Reading a designed interface on the energy transducer TonB

Our target is the energy transducer TonB from an unclassified Chryseobacterium, possibly one domain of it. TonB proteins pass energy from the inner membrane to transporters in the bacterial outer membrane. No binding has been measured here: every structure and every outcome below is a computed prediction.

The target's sequence is: MQKRITLFIGILINFIVFAQTPSGVWRSSVIIPEEIFQKFGFTEAQLKTDTEPQFPGGIHILRMTVADKIDLGNVKSSKDRLKTTLYFVIESDGKISDVISIGDNDDFNKEGERIIKSIKNIWTPAKLNGEPVRFIYALPLTMAFE

The starting design, a minibinder of 81 residues, is: DDDYEYREYFDPDENAYYIYIRYKDDDGDTIYVKIRYELDDDGDLKNYYRYVYNERTGEVERLFLNFDDDDEPGDPFDFLQ

Here is the predicted structure of the unmutated complex.
């Protein structure tokens, strides 16, 4: 049985209390490849919503959650620096339905997908004309390790 | 309590938090964790650094994550000296 250094940072998530983001529409600056639109059954026009999805506590909490959940034991690489972008659908009910990764390391891609799938928090969905609609969220990650 | 320590401080010049944790894992090993995370101008996590040390085995893990894409690399682990 292999022993690993395992860290649960669930305490950090429970101790972080953020004021609601006071206003605004979160806009992704990441370009979504045509392949992702095709695989998720979206057109670019469908991302032109009145509001974008909001993670509970904001993007800071999402990023901290991802960082907390990364297990280096799941990633093998001859490179010291890995990149992926995680694309996932936030449904009109706020649940994540699909995750696809595009990146330079299969293990890192799988680890990113595992983490996103494990996040059960309900998002505030995107809205268009007052109605909740599906949305593609993109999360770029660069990882270095030793 | 005596098997757990937690310390945290914010450095406003770096716009970064430092977290230090010591705890015992399920095998009874003492684990040391150092985390440094830098915030962007919007107050969101930009760069995340984690160092984990198992006192019994001597095992070390070092992790760096960047969320802003295209960050210029310095030595991401120099704060661990």
């Amino acid at each position: 049985m292999q022993k690993r250094i395992t860290l649960f940072i669930g305490i950090l998530i429970n101790f972080i209390v953020f004021a609601q983001t006071p206003s605004g529409v979160w806009r992704s600056s990441v370009i979504i490849p045509e392949e992702i639109f095709q695989k998720f059954g979206f057109t670019e026009a469908q991302l032109k919503t009145d509001t974008e999805p909001q993670f509970p506590g904001g993007i800071h909490i999402l990023r901290m959650t991802v960082a907390d959940k990364i297990d280096l034991g799941n990633v093998k690489s001859s490179k010291d620096r890995l990149k992926t972008t995680l694309y996932f659908v936030i449904e009109s009910d706020g649940k994540i339905s699909d995750v696809i990764s595009i990146g330079d390391n299969d293990d890192f891609n799988k680890e990113g997908e595992r983490i996103i799938k494990s996040i059960k928090n309900i998002w505030t969905p995107a809205k268009l004309n007052g109605e909740p609609v599906r949305f593609i969220y993109a999360l770029p990650l660069t990882m270095a390790f030793e | 309590d005596d098997d757990y320590e937690y310390r945290e401080y914010f450095d406003p010049d770096e716009n970064a938090y430092y977290i230090y944790i010591r705890y015992k894992d399920d095998d009874g090993d003492t684990i040391y964790v150092k985390i440094r995370y830098e915030l962007d101008d919007d107050g969101d996590l930009k760069n995340y650094y984690r160092y984990v040390y198992n006192e019994r085995t001597g095992e070390v893990e070092r992790l760096f994550l960047n969320f802003d894409d295209d960050d210029e690399p310095g030595d991401p682990f120099d704060f661990l000296q």

How does this starting design sit? Its last strand runs beside a target strand, where binder F64 and N66 make backbone hydrogen bonds with target A144 and T142. Around them, binder L63 and L65 rest on the target's greasy I70, L72 and M143, while R62 forms a salt bridge with E146. Just past the strand, F67 touches R63, V66 and L141. Elsewhere, the loop residues D44 and L45 meet the target helix that carries I59, H60, R63 and M64. We call the best design so far the baseline, and compare each new design with it. Substitutions arrive in groups, so be slow to credit any one of them.

Take D44N and N66S first. In the baseline, loop residue D44 lies against I59 and H60, and N66, on the last strand, pairs with T142 through its backbone. Is binding to the target diminished in this design? No; it is predicted to be enhanced. N44 keeps both neighbors and adds a side-chain hydrogen bond to the backbone of H60, while S66 keeps its pairing. Perhaps an uncharged side chain suits position 44 better than an acid. Both substitutions join the baseline.

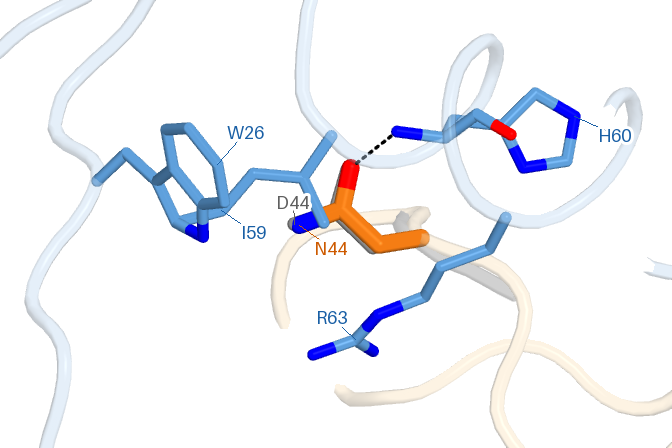
D44N in close-up, with the old side chain gray, the new one orange and target residues W26, I59, H60 and R63 blue. These views use one predicted model apiece and draw its polar contacts as dashes; some don't hold up in repeat predictions, and the text doesn't count them.

Now consider N44D, V60E and L63I. N44 has the contacts just described, V60 grazes E146 on the last strand, and L63 lies against L72, M143 and F145. May I ask you whether this design binds the target less or more avidly than the baseline? Far less avidly, by prediction. D44 now hydrogen-bonds to S23 instead of H60, E60 has no lasting contact, and I63 gains I70 but loses F145. One likely contributor is E60, an acid placed near the target's own acid, E146. The baseline stays.

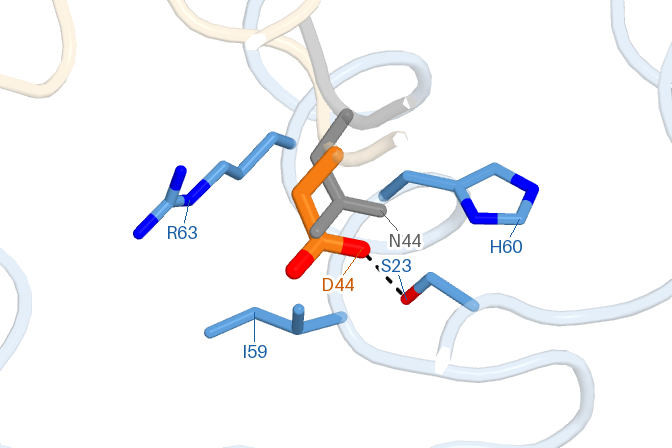
N44D in close-up, with target residues S23, I59, H60 and R63.

Next come L45W and E59H. L45, in the loop, touches R63 and M64 and makes backbone hydrogen bonds to H60 and R63; E59, on the last strand, touches Q2. Assuming this design were built, would it beat the baseline? Probably not; it is predicted to fall far short. W45 adds contact with H60 but loses its backbone bond there, H59 touches nothing steadily, and the salt bridge from binder D40 to R63 disappears. The larger tryptophan may fit poorly in this loop. The baseline is unchanged.

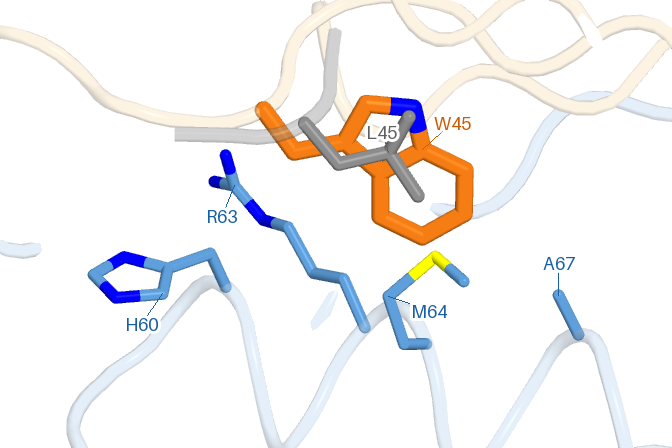
L45W in close-up, with target residues H60, R63, M64 and A67.

What about I19V, Y48F, L63F and L80F? On the strands, I19 touches I13, Y48 touches A67, and L63 touches L72, M143 and F145; L80, near the chain's end, touches nothing. Is predicted binding diminished? No, it is enhanced. F63 keeps its neighbors and adds I70, F48 stays on A67, V19 loses I13, and F80 remains free. The whole pose shifts, so credit is hard to assign, though a larger, aromatic side chain plausibly suits the greasy surroundings of position 63. All four substitutions are carried forward.

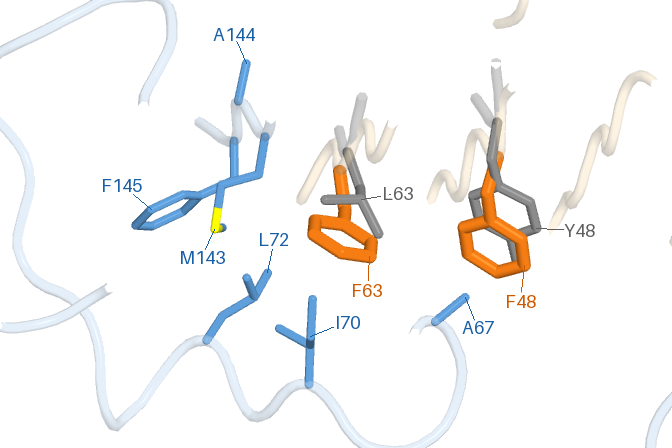
L63F and Y48F in close-up, with target residues A67, I70, L72, M143, A144 and F145.

Then try Y37H, D69P and D78A. Y37, on the third strand, touches M64; D69, in the loop after the last strand, touches P140; D78, near the end, touches nothing. Does this design bind less or more avidly than the baseline? More avidly, the prediction says. Yet H37 and P69 keep the same contacts and A78 still has none. The visible gain lies elsewhere: binder E72 now forms a salt bridge with K83 and a hydrogen bond to T142. The contacts don't show which substitution brings this about. All three enter the baseline.

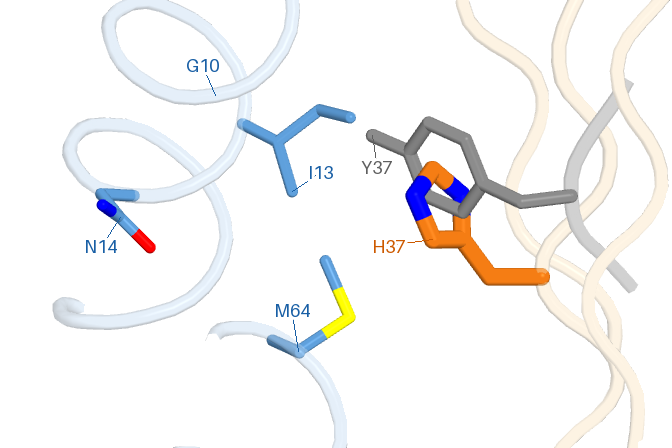
Y37H in close-up, with target residues G10, I13, N14 and M64.

Consider Y6M, I21T, V60S and E61A, all on strands. Y6 and I21 have no steady contact, V60 grazes E146, and E61 touches L72. If this design were built, would it beat the baseline? Probably not; the two are predicted to be about even. T21 grazes L7, S60 still grazes E146, A61 trades L72 for faint touches on Q2 and E146, and M6 stays clear. These side chains had little contact to lose, which may be why so little changes. The baseline is kept.

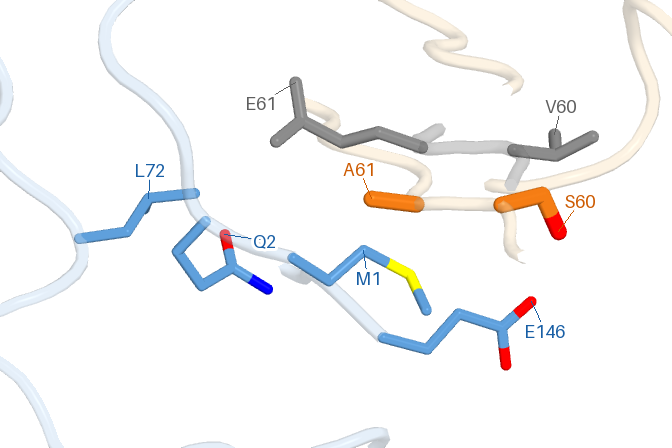
E61A and V60S in close-up, with target residues M1, Q2, L72 and E146.

Now Y4F, L45Y, F48V and P69A. Y4 touches nothing steadily, L45 holds R63 and M64 and bonds to H60 and R63 through its backbone, F48 touches A67, and P69 touches P140. Is binding diminished? Yes, and by a wide margin in the prediction. Y45 loses its backbone bond to H60 and its packing against R63, V48 no longer reaches A67, and N44 lets go of H60. F4 gains F8, and A69 keeps P140. Valine's smaller size may explain the loss at 48. None of the four is adopted.

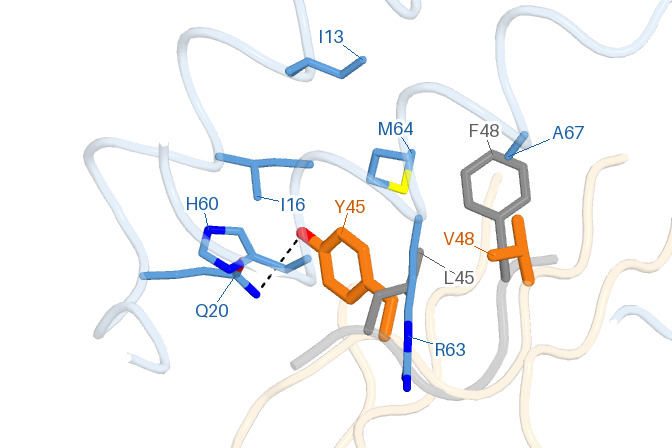
L45Y and F48V in close-up, with target residues I13, I16, Q20, H60, R63, M64 and A67.

What of D29V, N44E, F64L and L65Q? D29 has no steady contact and N44 holds H60. On the last strand, F64 pairs with and rests on A144, while L65 sits among A67, I70, L141 and M143. Would you expect less or more avid binding? Far less avid, according to the prediction. The modelled position is too uncertain to give new contacts worth reading. A reasonable suspicion falls on Q65, a polar side chain in greasy surroundings, but the others may matter too. The baseline holds.

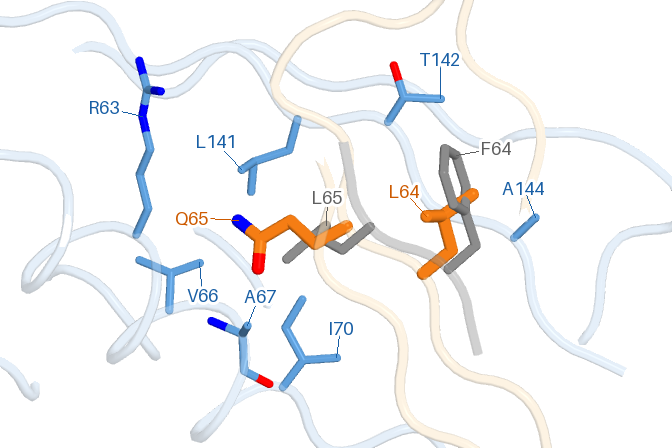
L65Q and F64L, with the variant laid onto the earlier design's pose, near target residues R63, V66, A67, I70, L141, T142 and A144.

Next, N44D, R62M and F67V. N44 bonds to the backbone of H60, R62 pairs with E146 through both its backbone and its charge, and F67 touches R63, V66, L139 and L141. Assuming this design were built, would it beat the baseline? Most likely not; it is predicted to fall far behind. D44 loses the bond to H60, M62 keeps the backbone pairing but not the salt bridge, and V67 loses V66 and L141. Methionine has no charge to offer E146, and valine is smaller than phenylalanine. The baseline remains.

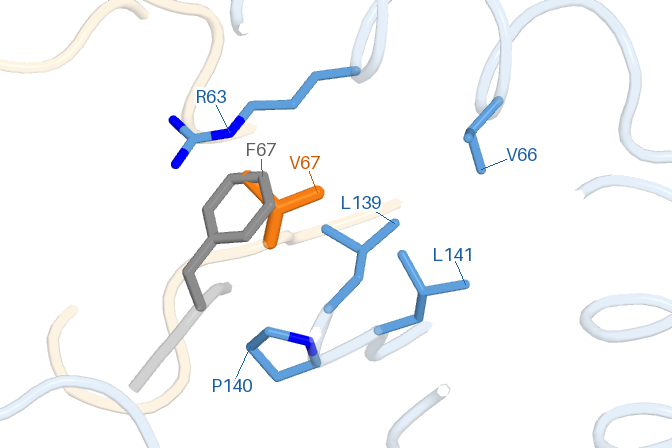
F67V in close-up, with target residues R63, V66, L139, P140 and L141.

Look at Y6F, L39F, G43Y and F64L. Y6 has no steady contact, L39 and G43 graze H60, and F64 pairs with and rests on A144. Is predicted binding diminished? Yes, greatly. L64 keeps both of its contacts with A144, F39 reaches V17, and Y43 reaches T21. But the pose shifts, D40 loses its salt bridge with R63, and N44 loses H60. The added bulk at 39 and 43 may disturb those neighbors. These substitutions are dropped.

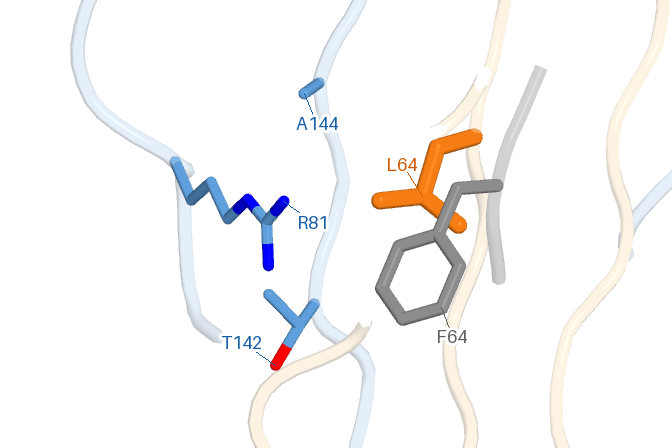
F64L in close-up, with target residues R81, T142 and A144.

Here are V19I, I35V, G43A and F77H. V19 touches nothing steadily, I35 touches I9, G43 grazes H60, and F77, in the closing loop, rests on A144, F145 and E146. Does this design bind less or more avidly? Less avidly, by prediction. H77 gains a hydrogen bond to E146 but leaves A144 and F145, V35 loses I9, and the salt bridge from E72 to R81 goes. I19 still has no steady contact, and A43 only grazes. Histidine, more polar than phenylalanine, may suit the greasy part of this site less well. The baseline stands.

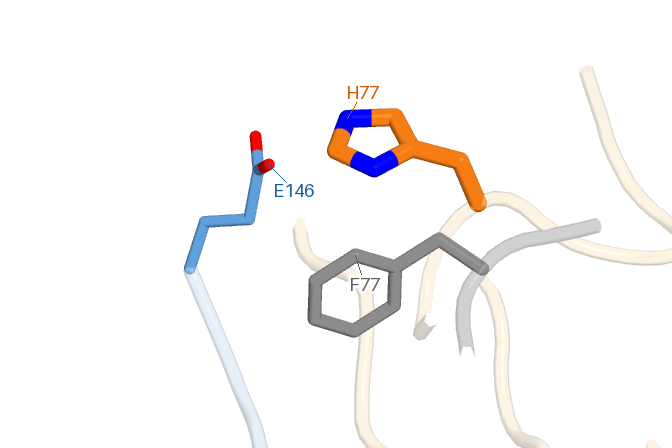
F77H, with the old binder laid onto the new pose, near target residue E146.

Now E8Y, I21L, L39I and F67R. E8 and I21 have no steady contact, L39 grazes H60, and F67 touches R63, V66, L139 and L141. Would this design beat the baseline? Probably not; a large loss is predicted. Again the modelled position is too uncertain to read contacts from. R67 is a plausible culprit, since it brings a positive charge to a spot with greasy neighbors and the target's own positive R63. Nothing is carried forward.

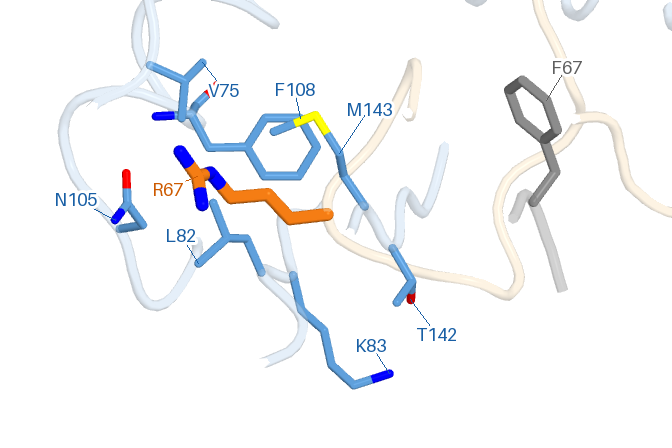
F67R, with the variant laid onto the earlier design's pose, near target residues V75, L82, K83, N105, F108, T142 and M143.

Try Y17I, I31W, I35K and L39H, all on the second and third strands. Y17 touches I16, I35 touches I9, L39 grazes H60, and I31 touches nothing. Is binding diminished? No, it is predicted to be about the same. I17 only grazes N14, K35 and W31 have no steady contact, and H39 grazes F18 and H60. Losing the contacts with I16 and I9 seems to cost little here, though the pose shifts as well. The baseline does not change.

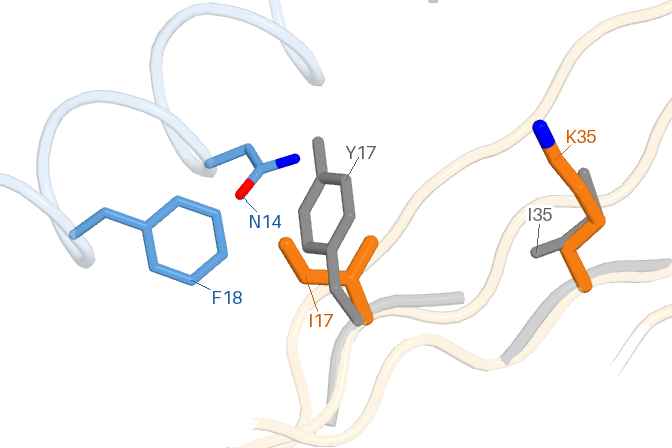
Y17I and I35K, with the old binder laid onto the new pose, near target residues N14 and F18.

Consider N44D, F63L and S66N, which restore three residues of the starting design. N44 holds H60, F63 touches I70, L72, M143 and F145, and S66 pairs with T142. Less or more avid than the baseline? Less avid, the prediction says. D44 loses its bond to H60, and L63 loses I70 and F145, while N66 keeps its pairing. Leucine's smaller side chain may cover less of the greasy patch. The baseline keeps N44, F63 and S66.

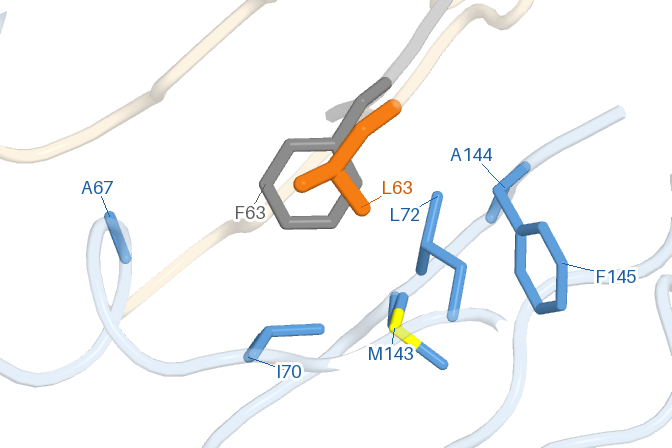
F63L in close-up, with target residues A67, I70, L72, M143, A144 and F145.

What about D26F and F67P? D26, in a loop, touches nothing steadily; F67 has the neighbors we have met, R63, V66, L139 and L141. If built, would this design win? Most likely not; it is predicted to do far worse. No trustworthy contacts can be read from its modelled position. Proline is smaller than phenylalanine and lacks its aromatic ring, which may matter here. The baseline persists.

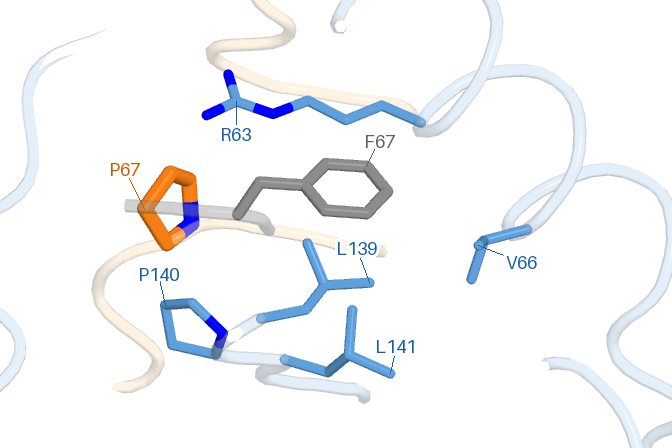
F67P, with the variant laid onto the earlier design's pose, near target residues R63, V66, L139, P140 and L141.

Finally, F63V and F77Y. F63 touches I70, L72, M143 and F145, and F77 touches A144, F145 and E146. Is binding diminished? Yes, strongly, by prediction. V63 keeps only L72 and M143, Y77 keeps only E146, and E72 loses its salt bridges with R81 and K83. Less greasy contact at both positions is a likely part of the cause. Neither substitution is kept.

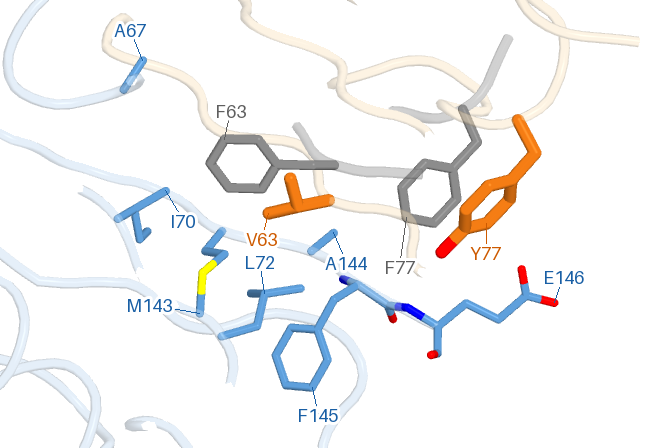
F63V and F77Y in close-up, with target residues A67, I70, L72, M143, A144, F145 and E146.

The overall best is therefore the design that took up Y37H, D69P and D78A on top of the earlier gains. It is predicted to bind far better than the starting design, and its sequence is: DDDYEYREYFDPDENAYYVYIRYKDDDGDTIYVKIRHELDDDGNLKNFYRYVYNERTGEVERFFLSFDPDDEPGDPFAFFQ

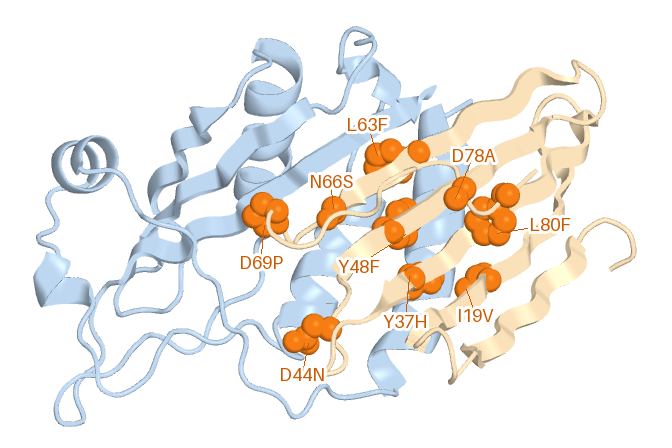
The whole complex, with the target pale blue, the binder pale orange, and the side chains that differ from the start shown as orange spheres.

So what does this target want from a binder? The predictions favor a last strand that pairs with the target strand around T142, A144 and E146. They favor greasy side chains at 63 and 65, facing I70, L72 and M143, with phenylalanine at 63: leucine, isoleucine and valine there all appear in weaker designs. Phenylalanine also looks best at 67, where valine, arginine and proline each accompany large losses, and at 77, where histidine and tyrosine do no better. At 62, arginine can answer the charge of E146, and at 72, glutamate can answer R81 and K83. In the loop, asparagine at 44 and leucine at 45 are favored; acids at 44, and tryptophan or tyrosine at 45, come with weaker predicted binding. Avoid polar or charged side chains in the greasy patch, and an acid at 60 near E146. Positions 17, 31 and 35 look more forgiving, as do 6 and 61. Hold all this with some doubt, because every design changes more than one residue and no single substitution is tested alone.